Side-chain replacements in a nanobody against a plasmid stabilization protein

The target, a plasmid stabilization protein from Hyphomicrobiales: MAEVVYSRQARADMLDVWLWIAETSGATMADTLIERIERRVSMLANHPEMGPVRPEIAEAARVLVSERWLVLYCIDEMLVRIVRVVDGARDLRQIEWSTSGKPAARS

The starting nanobody (VHH): QVQLVESGGGLAKPGGSLRLSCVATGTIDKILQMGWYRQAPGKDRELVAEILLPTMIDYADSVKGRFTISRDDAKNAVYLQMSDLKSEDTAVYYCNILVYRKRGGESSSTHYWGQGTRVTVSS

Predicted structure:
């Protein structure tokens, strides 16, 4: 079973998703939809390759579809790193991708 | 409005443990993020650990495996269990929360900081 971790940018993306839903549909709905994304992402612990490869984004990139959102991730041995969570209507070639193994520390 | 009260700091020996607590009081609609930062003398404030939304936890590399962050939503509290303390952990530790508010159709989010609690690790 792989460990699933969110990068700093993916955490920021999830906060942005929460805020967007809360603005349009309220905080209770935002909590509900974020839980759905997290639940779908947690399936990667047992099925890390369920999202198809998307080399046009980055060499190791994979994409998991969660309703209207795309979860961009990569696999490093027993680690699944969530790199981005973006609206499915976005052009994937415009999405910034960090290939470093570590999120930056806040300071 | 919102006030944070940290406690649990103090003097510890290398290899020892401390547990920091932070309780938020006041009118709190929704807390989106809870975390601990620290500042050693002559250094910039740095993230130690944070919880974003209900489940997304992050740690500074220097504390992974030694520190554990947790929250208690009923008390609006966040905790930092510090184990295997080292001299480089000596700092003032600050609690921070991000509070979401929506009033009259406008929404905002605001960070609140505690006053800090000192942790000293020395032989």
């Amino acid at each position: 079973m792989a460990e699933v971790v969110y990068s700093r940018q993916a955490r920021a993306d999830m906060l942005d998703v929460w805020l967007w839903i809360a603005e349009t549909s309220g905080a209770t709905m935002a909590d509900t939809l974020i839980e759905r994304i997290e639940r779908r992402v947690s399936m990667l612990a047992n099925h890390p390759e369920m999202g198809p490869v998307r080399p046009e984004i980055a060499e190791a990139a994979r994409v998991l579809v969660s309703e209207r959102w795309l979860v961009l991730y990569c696999i490093d041995e027993m680690l699944v790193r969530i790199v981005r969570v973006v609206d499915g209507a976005r052009d994937l070639r415009q999405i910034e991708w960090s290939t470093s193994g570590k999120p930056a520390a806040r300071s | 409005q919102v006030q944070l009260v940290e406690s649990g700091g103090g003097l510890a020996k290398p290899g020892g443990s401390l547990r920091l607590s932070c309780v938020a009081t006041g009118t709190i609609d929704k807390i989106l993020q809870m975390g601990w930062y620290r500042q050693a003398p002559g250094k910039d404030r740095e993230l130690v650990a944070e919880i974003l939304l209900p489940t997304m936890i992050d740690y500074a590399d220097s504390v992974k495996g030694r520190f554990t962050i947790s929250r208690d939503d009923a008390k609006n509290a966040v905790y930092l269990q510090m184990s295997d303390l080292k001299s480089e952990d000596t700092a003032v530790y600050y609690c921070n929360i991000l509070v979401y508010r929506k009033r009259g159709g406008e929404s905002s989010s605001t960070h609140y900081w505690g006053q800090g609690t000192r942790v000293t690790v020395s032989s």

The site is mostly helical. Target Met14, Leu15, Trp18 and Leu19 form a hydrophobic patch, with Tyr6, Arg11 and the acidic Glu23, Asp31 and Glu38 around it. All three binding loops of the nanobody, CDR1 to CDR3, reach this surface. Numbering is sequential along each chain and follows no antibody scheme.

All structures and binding effects here are computed, and none has been measured. Each round is compared with the parent sequence, meaning the best design up to that point.

Binder Ser107, in CDR3, hydrogen-bonds to target Glu23. What does p.Ser107Tyr do? It is predicted to impair binding and is dropped. The tyrosine lies against target Leu19 and Glu23 without the hydrogen bond, apparently a poor exchange.

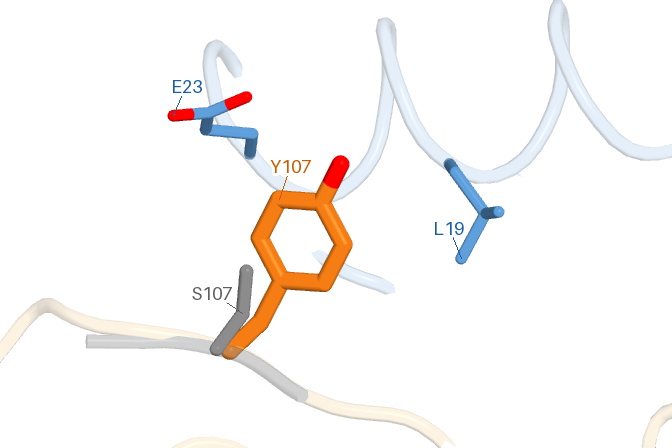
Binder p.Ser107Tyr with target Leu19 and Glu23, showing the old side chain in gray, the new one in orange and target residues in blue. The close-ups each come from a single predicted structure, whose polar contacts are dashed; the text follows the consensus of the predictions, so the two can differ.

Binder Leu53, in CDR2, rests on target Met14 and Trp18, while Ser109 in CDR3 has no lasting contact. How do p.Leu53Phe and p.Ser109Thr fare together? The pair ranks better and becomes the parent sequence. Phe53 keeps both contacts and adds target Ile34, Thr109 grazes target Leu19, and binder Leu32 loses target Leu15. The ring may cover the patch more fully, though this round cannot separate the two replacements.

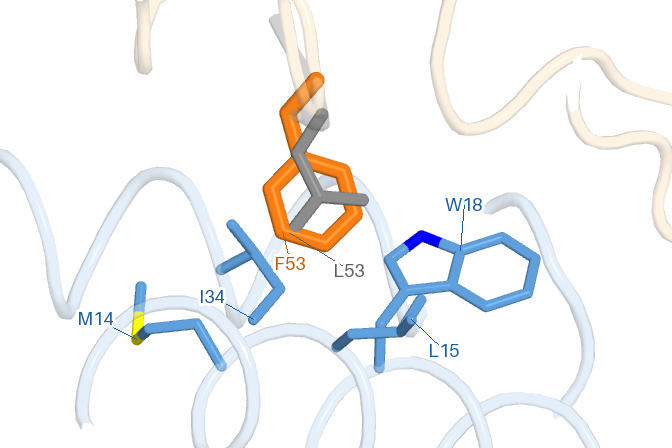
Binder p.Leu53Phe with target Met14, Leu15, Trp18 and Ile34.

In CDR3, binder Lys102 hydrogen-bonds to the backbone of target Glu23. What follows from p.Lys102Arg? Predicted affinity is about the same, so lysine stays. Arginine bonds to the backbone of both target Ala22 and Glu23, but binder Ser107 loses its bond to Glu23, and the changes may cancel.

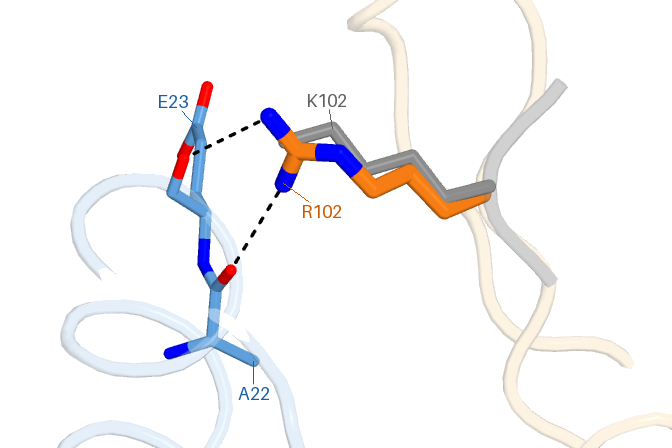
Binder p.Lys102Arg with target Ala22 and Glu23.

Binder Lys30, in CDR1, leans on target Trp18 and forms a salt bridge with Asp31. Where does p.Lys30Ile rank? It comes out about level with the parent sequence, which is retained. Isoleucine keeps only the Trp18 contact, while binder Tyr100 gains a hydrogen bond to target Glu23. The salt bridge seems either dispensable or readily offset.

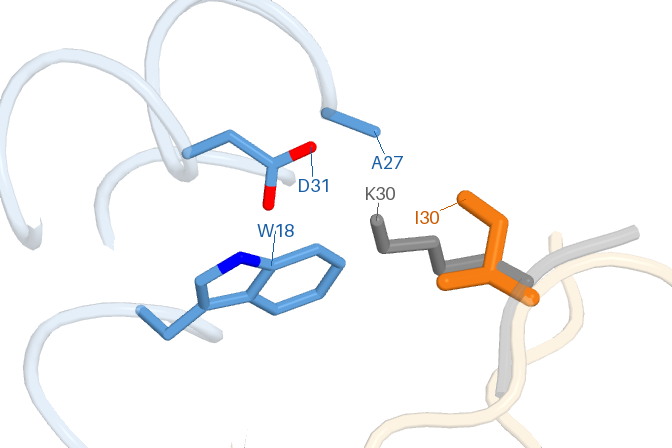
Binder p.Lys30Ile with target Trp18, Ala27 and Asp31.

Binder Tyr100, in CDR3, covers target Trp18, Leu19 and Ala22. What if p.Tyr100Leu comes with p.Lys30Arg, at the position touching Trp18 and Asp31? The modelled interaction gets weaker, and neither is kept. Arg30 holds the salt bridge but leaves Trp18, and Leu100 reaches only Trp18. Reduced coverage of the helix probably outweighs gains elsewhere, including a salt bridge from binder Glu50 to target Arg8, but either replacement could be responsible.

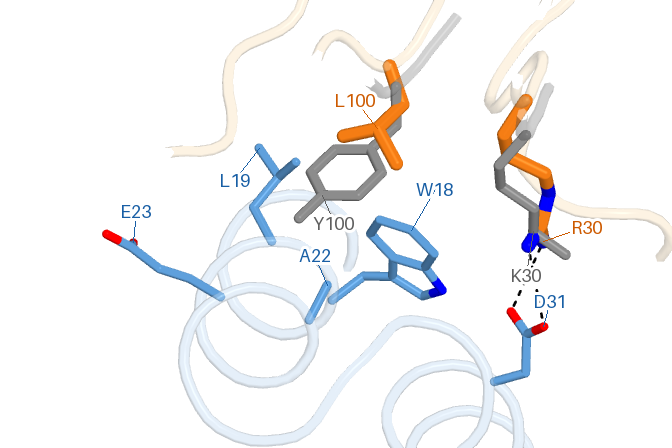
Binder p.Tyr100Leu and p.Lys30Arg with target Trp18, Leu19, Ala22, Glu23 and Asp31.

Binder Met56, in CDR2, sits against target Tyr6, Arg11 and Met14, and its backbone hydrogen-bonds to Arg11. What comes of p.Met56His together with p.Lys102Arg, next to the backbone of target Glu23? This design ranks worse and is set aside. His56 touches and hydrogen-bonds to Arg11 but gives up Tyr6 and Met14, and binder Glu50 loses a salt bridge to Arg11. Arg102 bonds as it did when it was neutral alone, so the likely cause is the lost nonpolar contact at position 56.

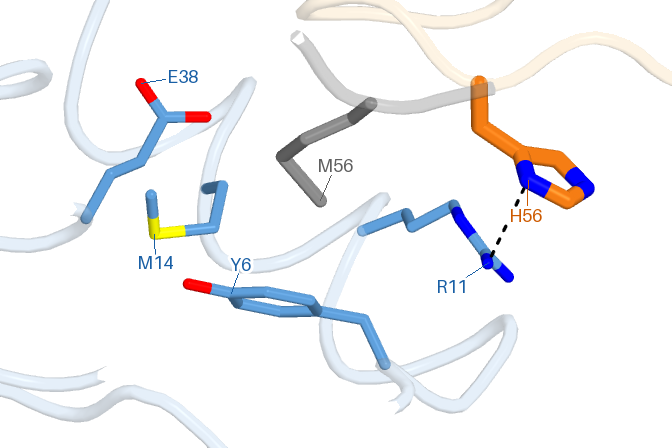
Binder p.Met56His with target Tyr6, Arg11, Met14 and Glu38.

Binder Leu32 in CDR1 contacts target Trp18, and Leu52 in CDR2 contacts target Arg11 and Leu15. How does the interface respond to p.Leu32Phe with p.Leu52Tyr? Predicted affinity is lower, so both leucines remain. Phe32 spans target Leu15, Trp18 and Leu19, while Tyr52 keeps only Arg11. The nanobody shifts, gaining contacts through its residues 53 and 54 but pulling Met56 off target Arg11 and Met14. Together the rings may be too bulky for the earlier fit.

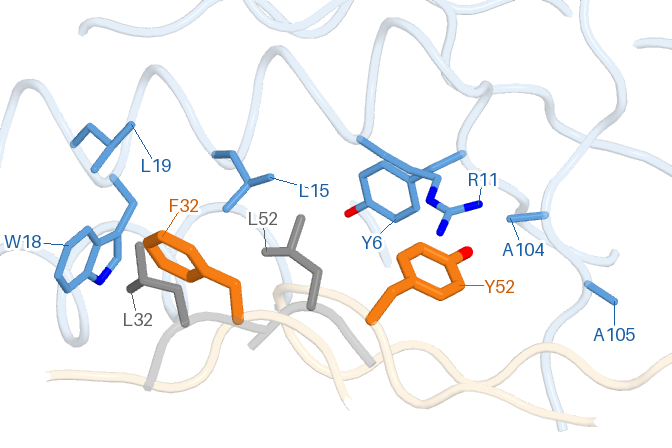
Binder p.Leu32Phe and p.Leu52Tyr with target residues including Arg11, Leu15, Trp18 and Leu19.

Binder Pro54, in CDR2, makes no persistent contact with the target. What is the effect of p.Pro54Lys? It is predicted to improve binding and joins the parent sequence. Lys54 lies along target Glu35 and forms a salt bridge with it. The backbones of binder residues 54 and 55 now hydrogen-bond to target Glu38, and binder Leu32 and Phe53 both reach target Leu15. The charge may help, but so may simply removing proline, which restricts the loop and has no backbone NH to donate.

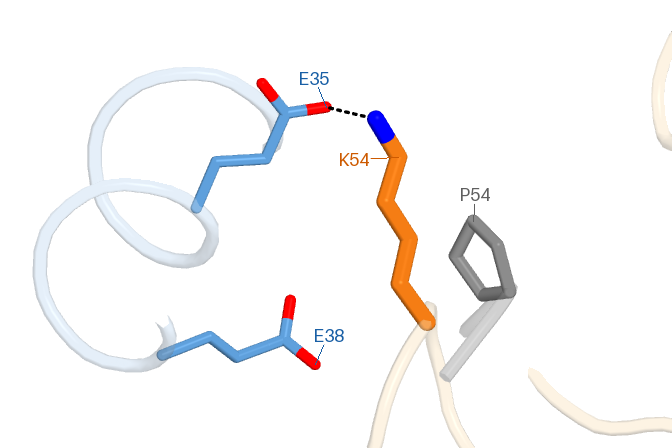
Binder p.Pro54Lys with target Glu35 and Glu38.

Binder Met56 now touches target Tyr6, Met14 and Glu38, with its backbone still bonded to Arg11. How does p.Met56Ile compare? The modelled interaction gets stronger, and the replacement is carried forward. Isoleucine fits against Tyr6, Arg11 and Met14 and keeps the backbone bond. A compact, branched hydrophobic side chain plausibly suits this spot, with less flexibility to lose than methionine.

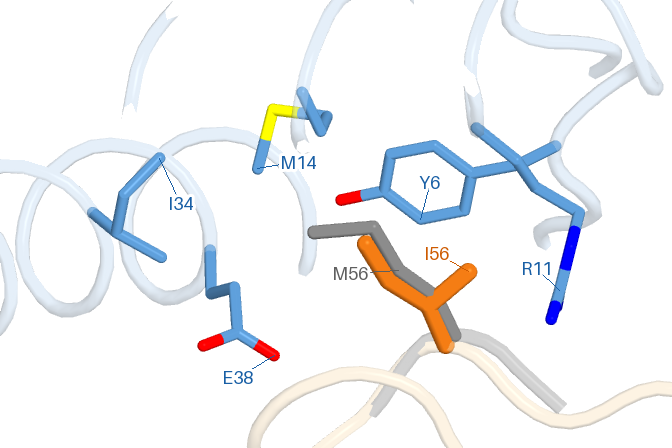
Binder p.Met56Ile with target Tyr6, Arg11, Met14, Ile34 and Glu38.

Binder Phe53 lies among target Met14, Leu15, Trp18 and Ile34, and Ile56 among target Tyr6, Arg11 and Met14. What happens with p.Phe53Lys and p.Ile56Gly? The design ranks far worse and is discarded. Lys53 only brushes target Asp31 and Glu38, and Gly56 scarcely reaches Arg11. Removing two sets of hydrophobic contacts probably explains the fall, though their shares are unknown.

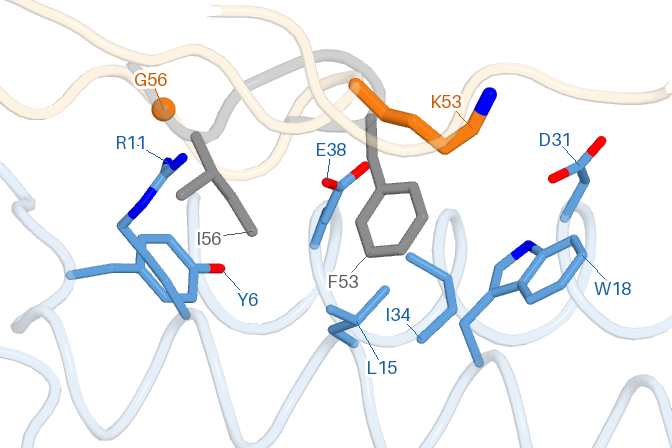
Binder p.Phe53Lys and p.Ile56Gly with target Tyr6, Arg11, Leu15, Trp18, Asp31, Ile34 and Glu38.

With binder Ile56 back against target Tyr6, Arg11 and Met14, what does p.Ile56Asp do alone? Predicted affinity is much lower, and isoleucine stays. Aspartate retains Tyr6 and the backbone bond to Arg11, but loses Met14 and brings a negative charge close to target Glu38. Repulsion likely compounds the lost hydrophobic contact, despite the arginine nearby.

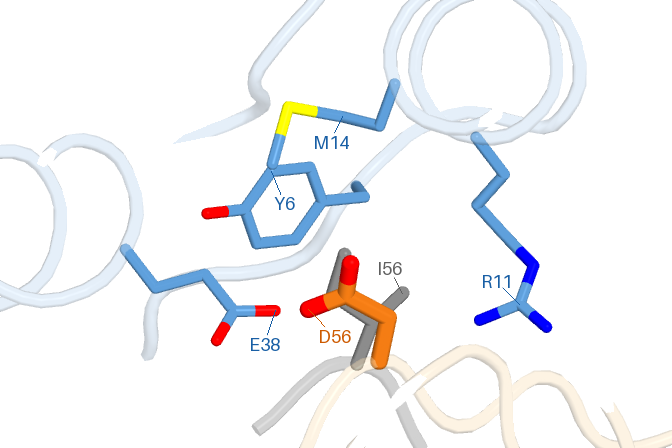
Binder p.Ile56Asp with target Tyr6, Arg11, Met14 and Glu38.

Binder Phe53 and Ile56 share target Met14, the first from the Trp18 side and the second from the Tyr6 side. What about p.Phe53Trp with p.Ile56Gln? The pair is predicted to impair binding greatly and is not kept. Trp53 touches the same residues as phenylalanine. Gln56 keeps target Tyr6 and Arg11 and hydrogen-bonds to Glu38, but leaves Met14, while binder Lys54 and Thr55 lose their backbone bonds to Glu38. The larger ring, the polar glutamine or both may be unsettling the loop.

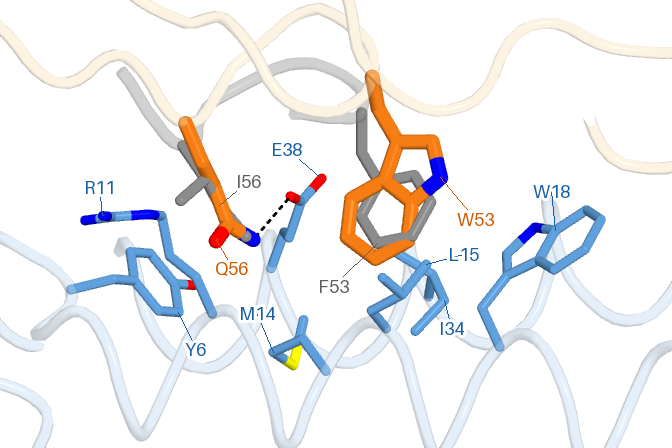
Binder p.Phe53Trp and p.Ile56Gln with target Tyr6, Arg11, Met14, Leu15, Trp18, Ile34 and Glu38.

Starting again from binder Ile56 on target Tyr6, Arg11 and Met14, where does p.Ile56Glu land? It ranks worse, leaving the parent sequence unchanged. Glutamate contacts Tyr6 and Arg11, misses Met14 and sits against the like-charged target Glu38. Its longer chain preserves side-chain contact with Arg11, which may be why it costs less than aspartate.

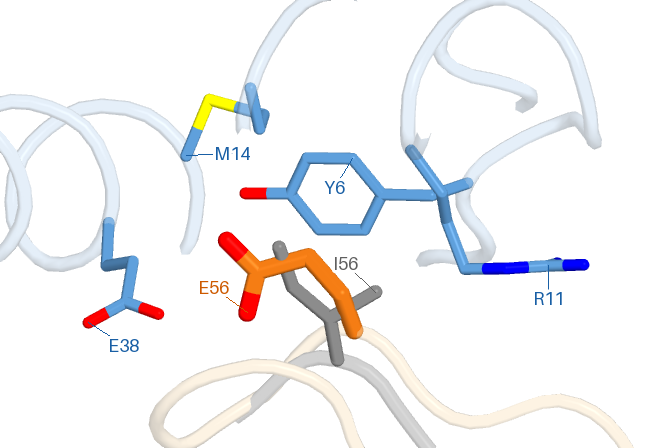
Binder p.Ile56Glu with target Tyr6, Arg11, Met14 and Glu38.

The ring of binder Phe53 meets target Met14, Leu15, Trp18 and Ile34. What results from p.Phe53Ile? The modelled interaction gets much weaker, so phenylalanine is retained. Isoleucine reaches only Trp18 and Ile34, and binder Gln33 loses a hydrogen bond to target Arg11. Hydrophobicity alone appears insufficient without the size and shape to span the patch.

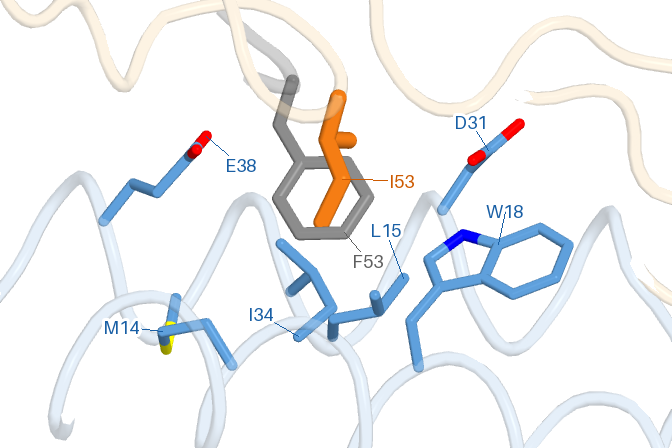
Binder p.Phe53Ile with target Met14, Leu15, Trp18, Asp31, Ile34 and Glu38.

Binder Leu32 and Phe53 both touch target Leu15 and Trp18. How does p.Leu32Ile fare alongside p.Phe53Leu, a return to the starting residue? Predicted affinity is lower, and both are dropped. Ile32 keeps its position's contacts, while Leu53 holds target Met14, Trp18 and Ile34 but misses Leu15. Hydrogen bonds from binder Gln33 and Ile56 to target Arg11 also disappear. This fits a preference for phenylalanine at 53, although Ile32 may contribute.

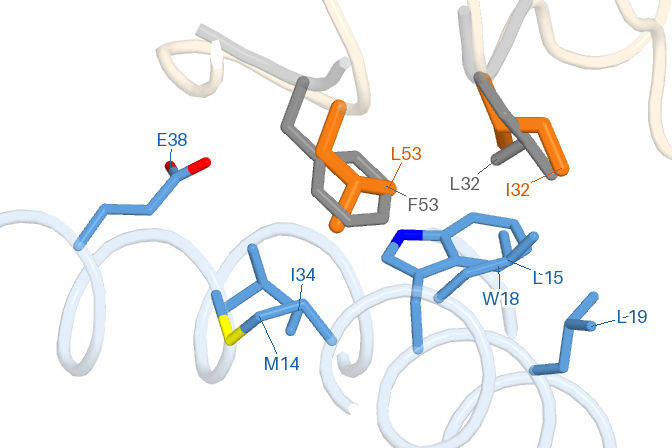
Binder p.Phe53Leu and p.Leu32Ile with target Met14, Leu15, Trp18, Leu19, Ile34 and Glu38.

Binder Lys54 pairs with target Glu35 and bonds through its backbone to Glu38. What does p.Lys54Gln change? The design ranks about the same, and lysine stays. Glutamine loses Glu35 but keeps the backbone bond. This suggests that the earlier gain at this position owes more to replacing proline than to adding a salt bridge.

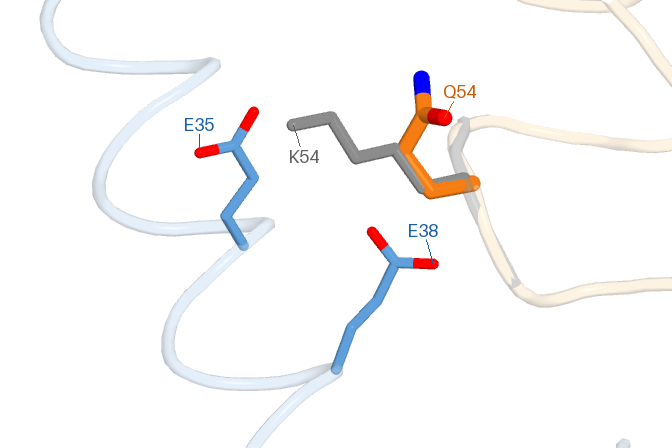
Binder p.Lys54Gln with target Glu35 and Glu38.

In the current parent sequence, binder Lys102 only skims target Ala22 and Glu23. How does p.Lys102Arg behave in this setting? The modelled interaction is essentially unchanged, and the replacement is not adopted. Arginine makes the same faint contacts, so this position probably contributes little.

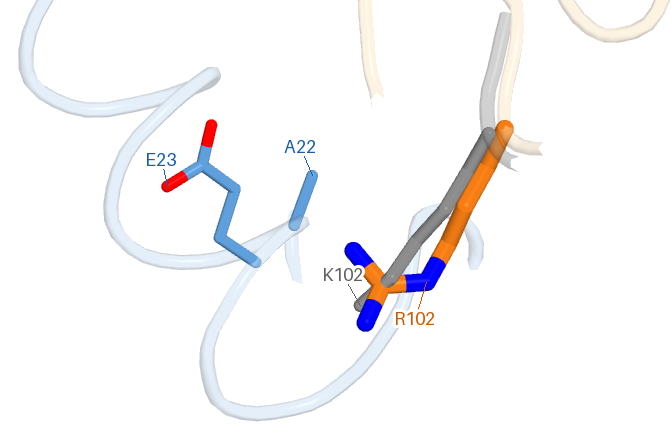
Binder p.Lys102Arg with target Ala22 and Glu23.

The best design overall carries p.Leu53Phe, p.Pro54Lys, p.Met56Ile and p.Ser109Thr. It ranks far better than the starting nanobody, and its interface is predicted with confidence.

Its sequence: QVQLVESGGGLAKPGGSLRLSCVATGTIDKILQMGWYRQAPGKDRELVAEILFKTIIDYADSVKGRFTISRDDAKNAVYLQMSDLKSEDTAVYYCNILVYRKRGGESSTTHYWGQGTRVTVSS

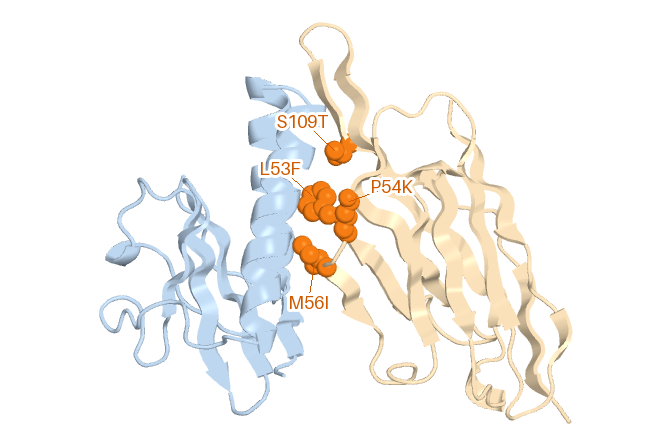
The final complex, with the target in pale blue, the binder in pale orange and side chains that differ from the start as orange spheres.

The predictions favor a binder whose CDR2 carries the interface. Position 53 does best with phenylalanine, spanning target Met14, Leu15, Trp18 and Ile34. Position 56 favors a compact hydrophobic side chain, isoleucine among those tried, against target Tyr6, Arg11 and Met14. Between them, lysine or glutamine at 54 lets the loop backbone hydrogen-bond to target Glu38. Binder Leu32 and Tyr100 extend the coverage around target Trp18, while binder Gln33, Glu50 and Leu52 engage target Arg11. The salt bridges from binder positions 30 and 54 appear optional, and lysine and arginine serve equally at 102.

The predictions disfavor proline at binder position 54, acidic residues or histidine at 56, isoleucine at 53 and tyrosine at 107. They also disfavor several changes tested only in pairs: aromatic rings at both 32 and 52, Arg30 with Leu100, Ile32 with Leu53 and, most strongly, Lys53 with Gly56 or Trp53 with Gln56.